A tyrosine projects from a helix of the endoribonuclease YbeY of the Parcubacteria group, between a basic loop and the edge of a β-sheet. The site around it is the target of a 67-residue minibinder.

Target sequence: MIKIVNLSSEEINEDLIRKAIKTTLEEEGSKISPSIAIVDSEEIKKLNFQYRKLDKPTDVLSFGEDINEIVICPEEVRKNGDDFNKELKEVAIHGVLHLLGYDHEDDESEAKKMFNKQNKYLKIN

Starting binder: QRKLTKEEAIDIIETANHPLFGKPLFTSKEQEEILEKLRNAKSDEEADKLVDKFLKKKGVYFGSRNQ

Here is the predicted structure of the unmutated complex.
């Protein structure tokens, strides 16, 4: 079961996130059970400062290995594009792919693979 | 994206916790090994790269990228 906790001031479609993550895990053949926290800009800004010393928010944070956690900020997600539901699915899929070990920062071939999977799974949902 | 100072890199490793569970991100043994490398780093740039490397090893990723 994919656990979602909305700690933000916004109401969001949690089932949209749950379905996007479930589809991604099924397609990747993974049985991990990630936890999702939905938070406001101030909370994710604190986390971003804690790990990057950057005093600004971000749209998503992922923490893998022992604990599979994804933190999503809807206010920042809205800035990614005009279709909030599409952008919300996209960051959720992005976060799960990171939990599964995909990376797009160090290697162009790996980045292409990750974004191709992200786009594929976005279209299924 | 700004580069970390050596002092900021050390602080990140000393204080890193999982956001929801509050559990330390690094074990005491891992933390000591990383901190020794950071203290021996020859520059802020080297320390910045080391922190990025170790956070990624713990699966810590920021943003949906390209920002």
């Amino acid at each position: 079961m994919i656990k979602i906790v909305n700690l933000s001031s916004e109401e969001i479609n949690e089932d949209l996130i749950r379905k996007a993550i479930k589809t991604t895990l099924e397609e990747e053949g993974s049985k991990i059970s990630p936890s999702i926290a939905i938070v406001d800009s101030e909370e994710i800004k604190k986390l971003n400062f804690q790990y990057r010393k950057l005093d600004k928010p971000t749209d998503v944070l992922s923490f893998g290995e022992d604990i599979n956690e994804i933190v999503i900020c809807p206010e920042e997600v809205r800035k990614n594009g005009d279709d909030f539901n599409k952008e919300l699915k996209e960051v959720a899929i992005h976060g799960v792919l990171h939990l599964l070990g995909y990376d797009h920062e160090d290697d162009e071939s790996e980045a292409k693979k990750m974004f191709n999977k992200q786009n594929k799974y976005l279209k299924i949902n | 994206q700004r580069k970390l100072t050596k002092e900021e890199a050390i602080d990140i490793i000393e204080t890193a916790n999982h956001p929801l569970f509050g559990k330390p991100l690094f074990t005491s043994k891992e933390q000591e090994e990383i901190l020794e490398k950071l203290r021996n780093a020859k520059s802020d740039e080297e320390a910045d790269k080391l922190v990025d490397k170790f956070l990624k090893k713990k699966g810590v990723y920021f943003g949906s990228r390209n920002q």

All structures and binding effects described here are computed, and none is measured.

In the starting model, the binder's first helix lies against target Tyr51 and Lys53, and the following loop reaches toward target Ile67 and Glu69. Binder residues 59 to 63 pair, backbone to backbone, with target Val60, Ser62 and Gly64. Each round mutates the reference, the best design so far, and is compared with it.

If H18K+L55W is made, the binder is predicted to bind the target far better. Binder Leu55 only grazes target Tyr51, whereas tryptophan packs against it and hydrogen-bonds to its backbone. Binder position 18 gives up its packing on target Ile67, and the lysine merely brushes Tyr51. The indole, offering both a broad face and a donor, is the likelier source of the gain, though the two mutations are not separated. Both enter the reference.

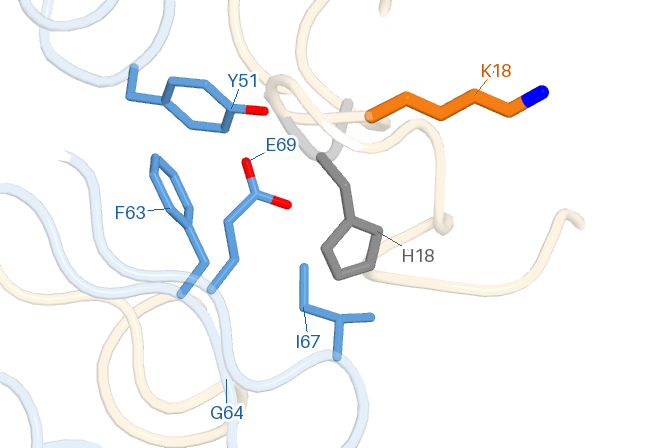
H18K near target Tyr51 and Ile67, with the old side chain gray, the new one orange and target residues blue. These views use one predicted model apiece and draw its polar contacts as dashes; some don't hold up in repeat predictions, and the text doesn't count them.

I12F+F62L is predicted to yield a much looser binder. In the reference, binder Ile12 packs on target Tyr51, Arg52 and Lys53, and binder Phe62 on Tyr51, Arg52 and Leu61. The mutant has no reliable pose from which to read new contacts, and the pair is dropped.

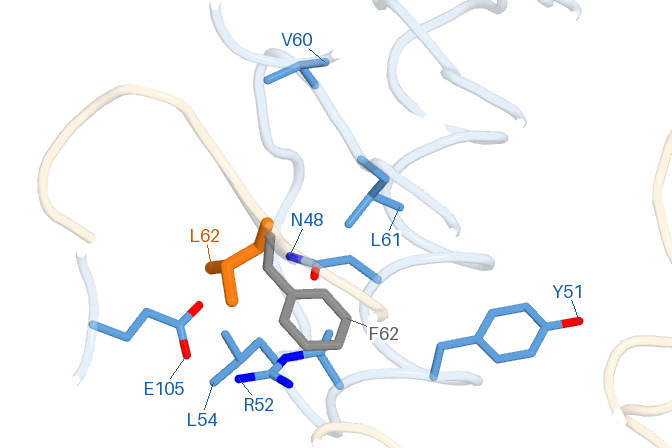
F62L with target Tyr51, Arg52 and Leu61.

I12W sharply decreases predicted affinity and is discarded. Again the model cannot place the binder with confidence. Since both aromatic replacements fare badly, the space against target residues 51 to 53 probably suits a compact aliphatic side chain.

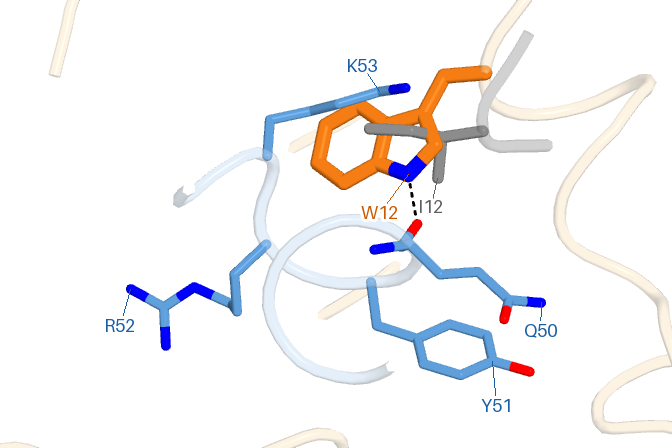
I12W with target Gln50, Tyr51, Arg52 and Lys53.

With P19S+F62G, the binder is expected to bind far worse. Binder Pro19 packs on target Phe63, Ile67 and Glu69; serine offers only a hydrogen bond to Glu69. Binder Gly62 likewise trades the phenyl ring's packing for a backbone hydrogen bond to target Arg52. The polar links apparently cannot repay the lost nonpolar surface, and the reference stands.

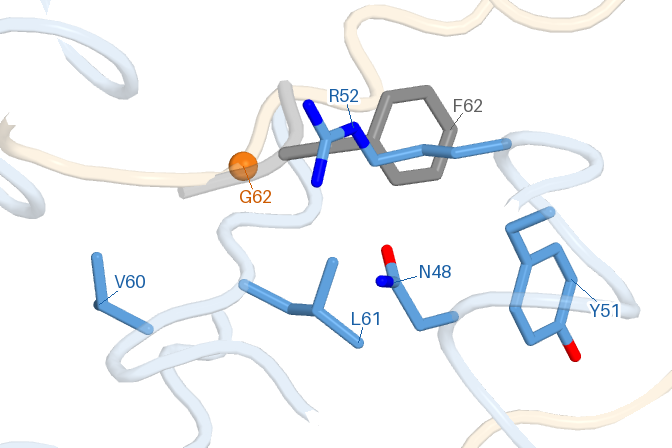
F62G with target Tyr51, Arg52 and Leu61.

A16L+S64G yields a much looser modelled complex and is not kept. Binder Leu16 touches the same target residues as alanine, Gln50 and Tyr51, but neighboring binder Thr15 loses its hydrogen bond to Gln50. Binder Gly64 keeps the backbone bond to target Asp59 while forfeiting serine's side-chain bond to it and the packing on target His94. Either crowding or the missing hydroxyl could be responsible.

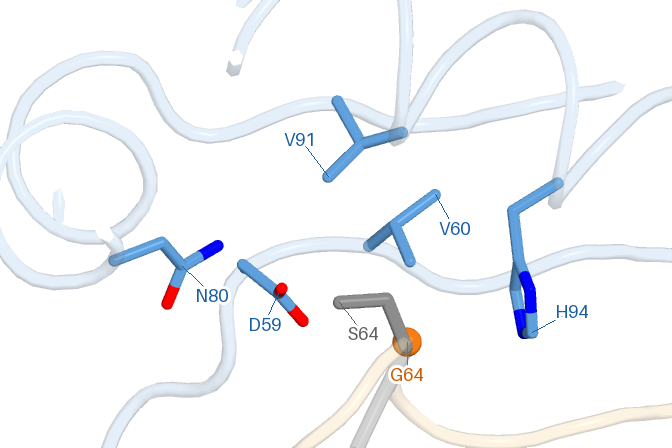
S64G with target Asp59 and His94.

P24K increases predicted affinity and is carried forward. Both proline and lysine at binder position 24 make only glancing contact with target Ile67, so the contacts do not explain the gain.

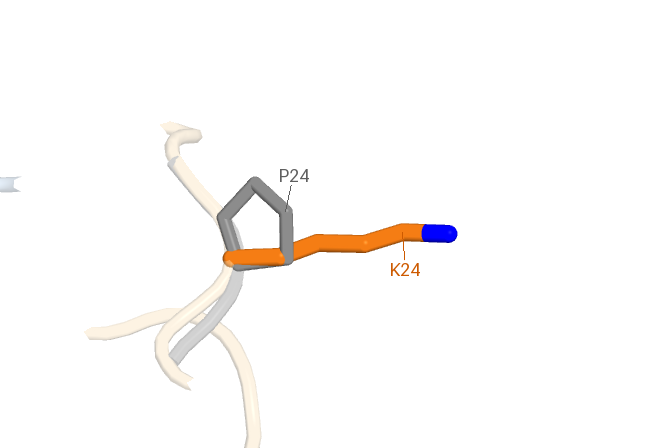
P24K, with no target residue close enough to be drawn.

If L20E is made, the binder is predicted to bind far worse. Binder Leu20 packs on target Leu47 and Val71, with a backbone hydrogen bond to Glu69. Glutamate leaves these partners and bonds to target Gln50, while binder Pro19 loses target Phe63 and Ile67. A carboxylate is presumably too costly to bury in this nonpolar patch, and leucine stays.

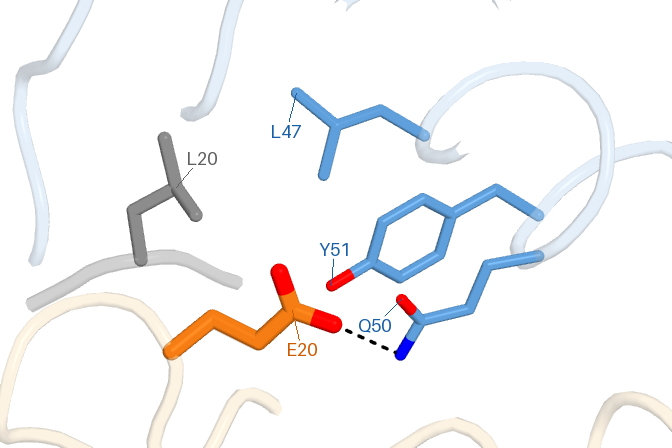
L20E with target Leu47, Gln50 and Tyr51, the old binder laid onto the new pose.

K23P is predicted to yield a much looser binder and is set aside. Proline still packs on target Ile67, as the lysine does, but binder Leu20 comes away from target Leu47 and Val71. Proline's restricted backbone may reshape the loop, so that the cost appears three residues away.

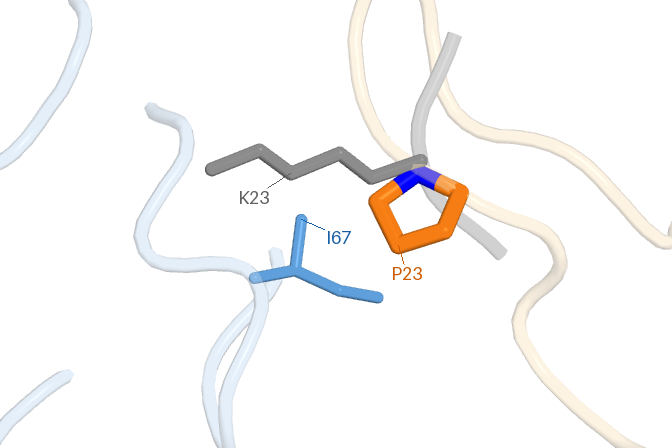
K23P with target Ile67.

K3P+L20M increases computed affinity, and both mutations join the reference. Binder position 3 has no lasting target contact in either form. Binder Met20 retains target Leu47 and the backbone bond to Glu69, and packs on Ala37 in place of Val71; binder Pro19 also gains target Tyr51. A flexible, unbranched nonpolar chain may fit this patch better, although an indirect effect of Pro3 cannot be excluded.

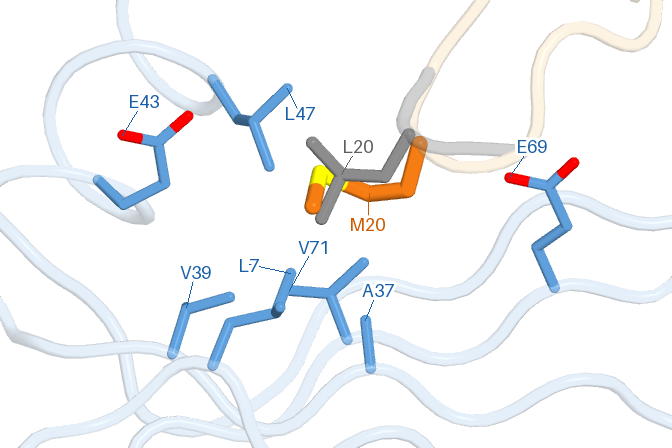
L20M with target Ala37, Leu47, Glu69 and Val71.

With A16G+K18R, the binder is expected to bind worse. Binder Gly16 gains a backbone hydrogen bond to target Tyr51 but lacks the methyl group that packs on Gln50 and Tyr51. Binder Arg18 stays as peripheral as lysine. The missing methyl is a plausible cause, and neither mutation is retained.

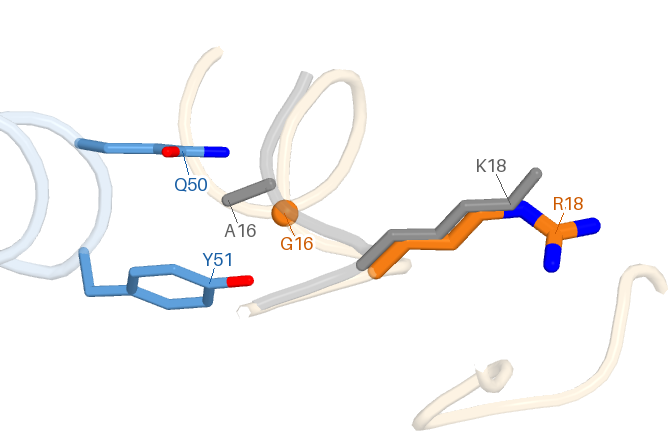
A16G+K18R with target Gln50 and Tyr51.

K56H yields a binder predicted to be about equivalent to the reference, which is unchanged. Binder Lys56 forms salt bridges with target Glu105 and Asp106, while histidine makes a hydrogen bond to Glu105. A polar partner seems to serve this acidic loop about as well as a full charge.

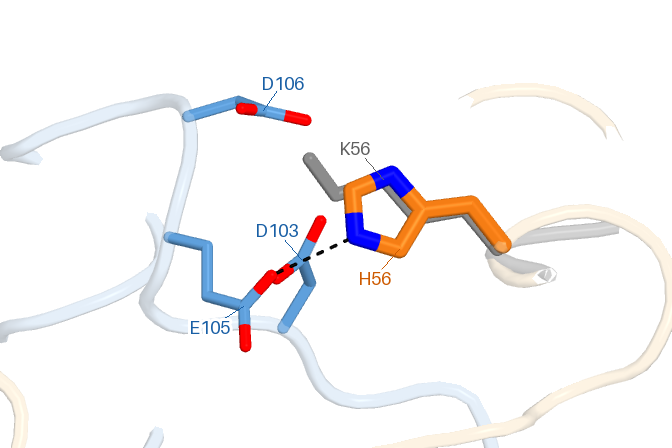
K56H with target Glu105 and Asp106.

M20L+W55L greatly decreases predicted affinity and is not adopted. Both positions revert to their starting residues. Binder Leu20 returns from target Ala37 to Val71, and binder Leu55 loses tryptophan's packing and hydrogen bond at target Tyr51. Because Lys18 and Pro3 remain, the result supports the joint value of Met20 and Trp55, without dividing the credit.

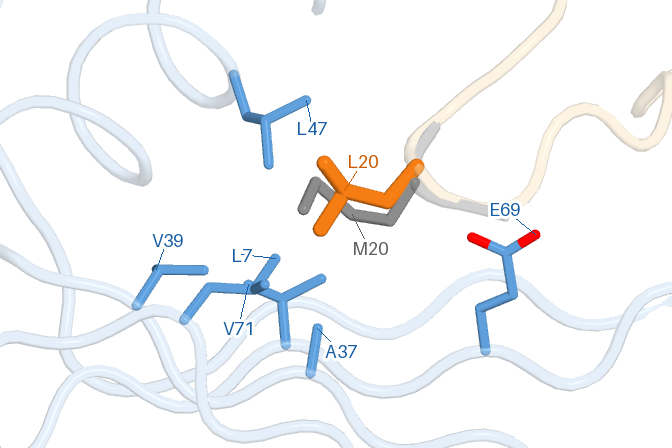
M20L with target Ala37, Leu47 and Val71.

If Y61L is made, the binder is predicted to bind far worse. Binder Tyr61 pairs its backbone with target Ser62 and lays its ring against His98, Asp103 and Glu105. With leucine the pose shifts, that pairing is lost, and the side chain lands on target Tyr51, Arg52 and Phe63. The tyrosine, which stays, appears to help hold the strand in register.

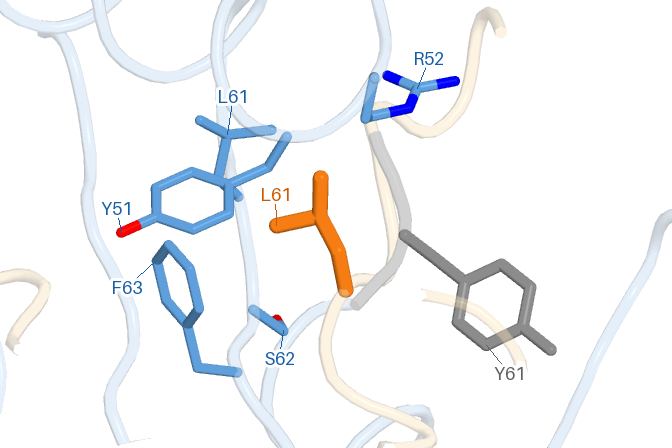
Y61L with target Tyr51, Arg52 and Phe63, the old binder laid onto the new pose.

L4I+K58R yields a modelled binder roughly equal to the reference and is not carried forward. Binder Ile4 packs on target Lys53 just as leucine does. Binder Arg58 keeps the backbone bond to target Gly64 and exchanges a salt bridge with Glu65 for packing and a backbone bond. Both positions seem to tolerate conservative change.

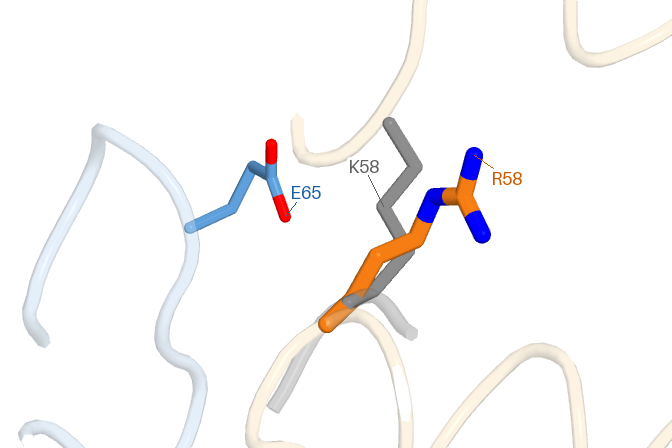
K58R with target Glu65.

F21I+Y61N sharply decreases predicted affinity and is dropped. In this reference, binder Phe21 spreads over the target sheet at Lys3, Val5, Ser35, Ile36, Ala37 and Glu69; isoleucine no longer reaches Lys3 or Ile36. Binder Asn61 preserves the strand pairing and hydrogen-bonds to target His98, but loses Asp103 and Glu105. At both sites, the smaller side chain probably covers too little surface.

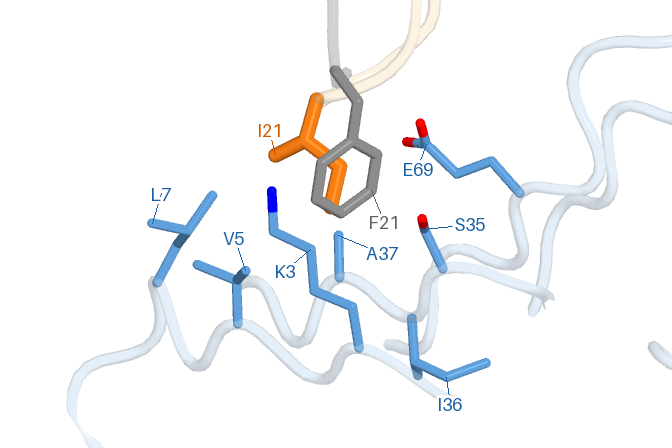
F21I with target Lys3, Val5, Ser35, Ile36, Ala37 and Glu69.

With D11E+P19F, the binder is expected to bind far worse, so the reference holds. Binder Glu11 preserves aspartate's salt bridge to target Lys53. Binder Phe19, however, only skims target Tyr51, where proline nestles among Tyr51, Phe63 and Ile67, and binder Met20 loses its backbone bond to target Glu69. Together with the serine variant, this suggests that proline's compact ring both fills the space and shapes the loop.

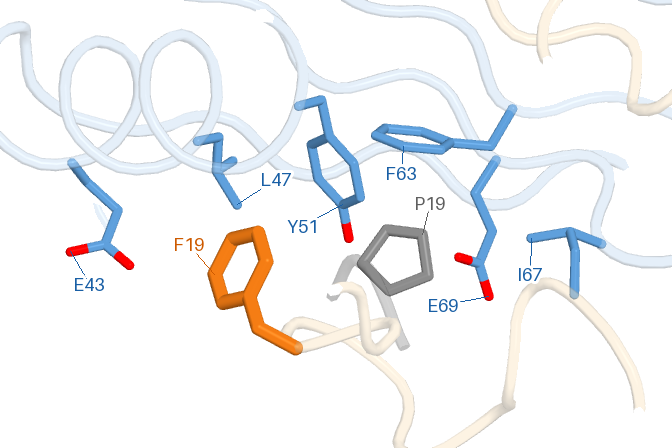
P19F with target Tyr51, Phe63 and Ile67.

K18Y+F21L is predicted to yield a much looser binder and is discarded. Binder Tyr18 is as marginal to target Tyr51 as lysine. Binder Leu21 abandons the sheet, keeping only a faint contact with target Glu69. As with isoleucine, an aliphatic chain seems a poor substitute for the flat ring, though neither is tested alone.

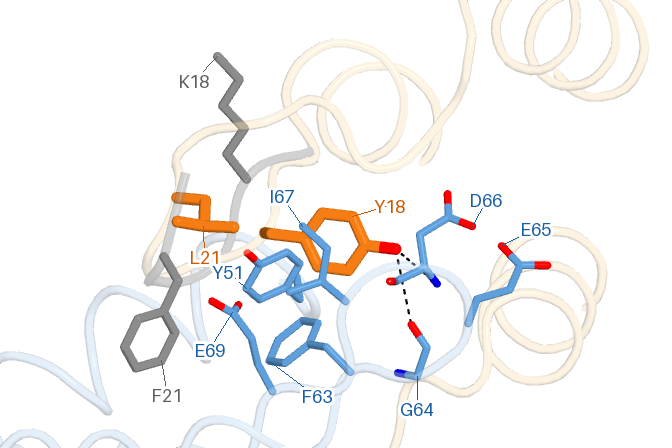
K18Y+F21L with target Tyr51, Ile67 and Glu69.

K57D+G63L greatly decreases computed affinity and is not kept. Binder position 57 hardly meets target Glu65 in either form, although aspartate brings a like charge near it. Binder Leu63 keeps the pairing with target Val60, but packs on His94 where glycine makes a backbone hydrogen bond. Binder Ser64 then loses its His94 packing and its backbone bond to target Asp59, suggesting that the added bulk displaces it.

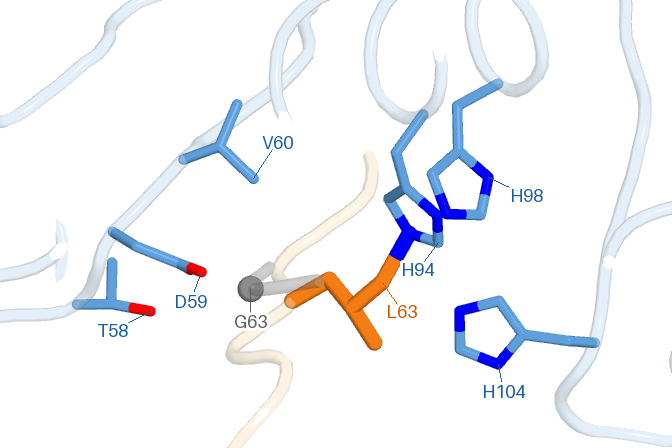
G63L with target Thr58, Val60 and His94.

If D11L+F62L is made, the binder is predicted to bind far worse, and the reference remains. Binder Leu11 loses the salt bridge and all steady contact with target Lys53. Binder Leu62 keeps target Arg52 but falls short of Tyr51 and Leu61. Every replacement of Phe62 accompanies a large loss, though always alongside another mutation.

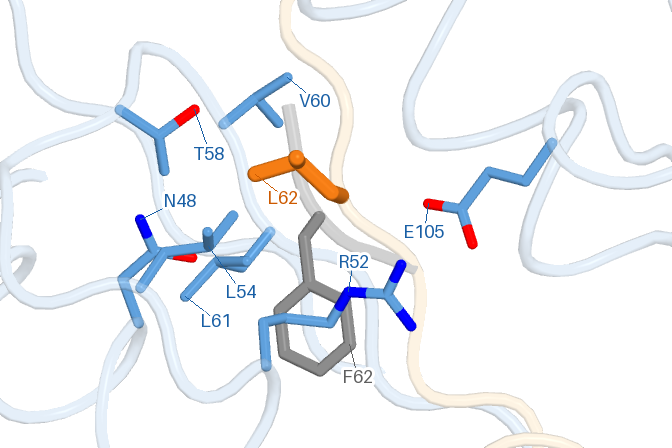
F62L with target Arg52 and Leu61.

The best design carries K3P+H18K+L20M+P24K+L55W. It is predicted to bind far better than the starting binder, with a confidently modelled interface.

Final binder: QRPLTKEEAIDIIETANKPMFGKKLFTSKEQEEILEKLRNAKSDEEADKLVDKFWKKKGVYFGSRNQ

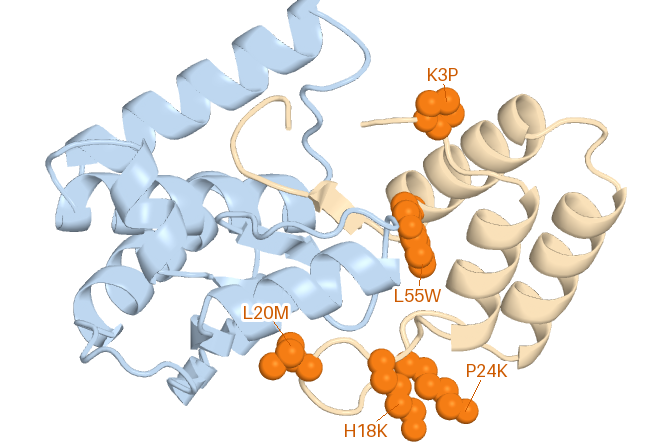
The whole final complex, with the target pale blue, the binder pale orange and side chains that differ from the start as orange spheres.

The predictions favor a binder that surrounds target Tyr51 with closely fitted side chains: tryptophan at binder position 55, phenylalanine at 62, isoleucine at 12, alanine at 16 and proline at 19. They favor nonpolar methionine at 20 against target Ala37 and Leu47, and phenylalanine at 21 across the sheet. The paired strand does best with binder Tyr61 against target His98, followed by small Gly63 and hydrogen-bonding Ser64. At the rim, an acid at binder position 11 complements target Lys53, and polar or basic residues at 56 and 58 suit the target's acidic loops; lysine is preferred to proline at 24 for reasons the contacts leave open. The models argue against aromatic bulk at binder positions 12 and 19, an acid at 20, proline at 23, a large side chain at 63, and shrinking the rings at 21, 55, 61 and 62, with the caution that many of these lessons rest on paired mutations.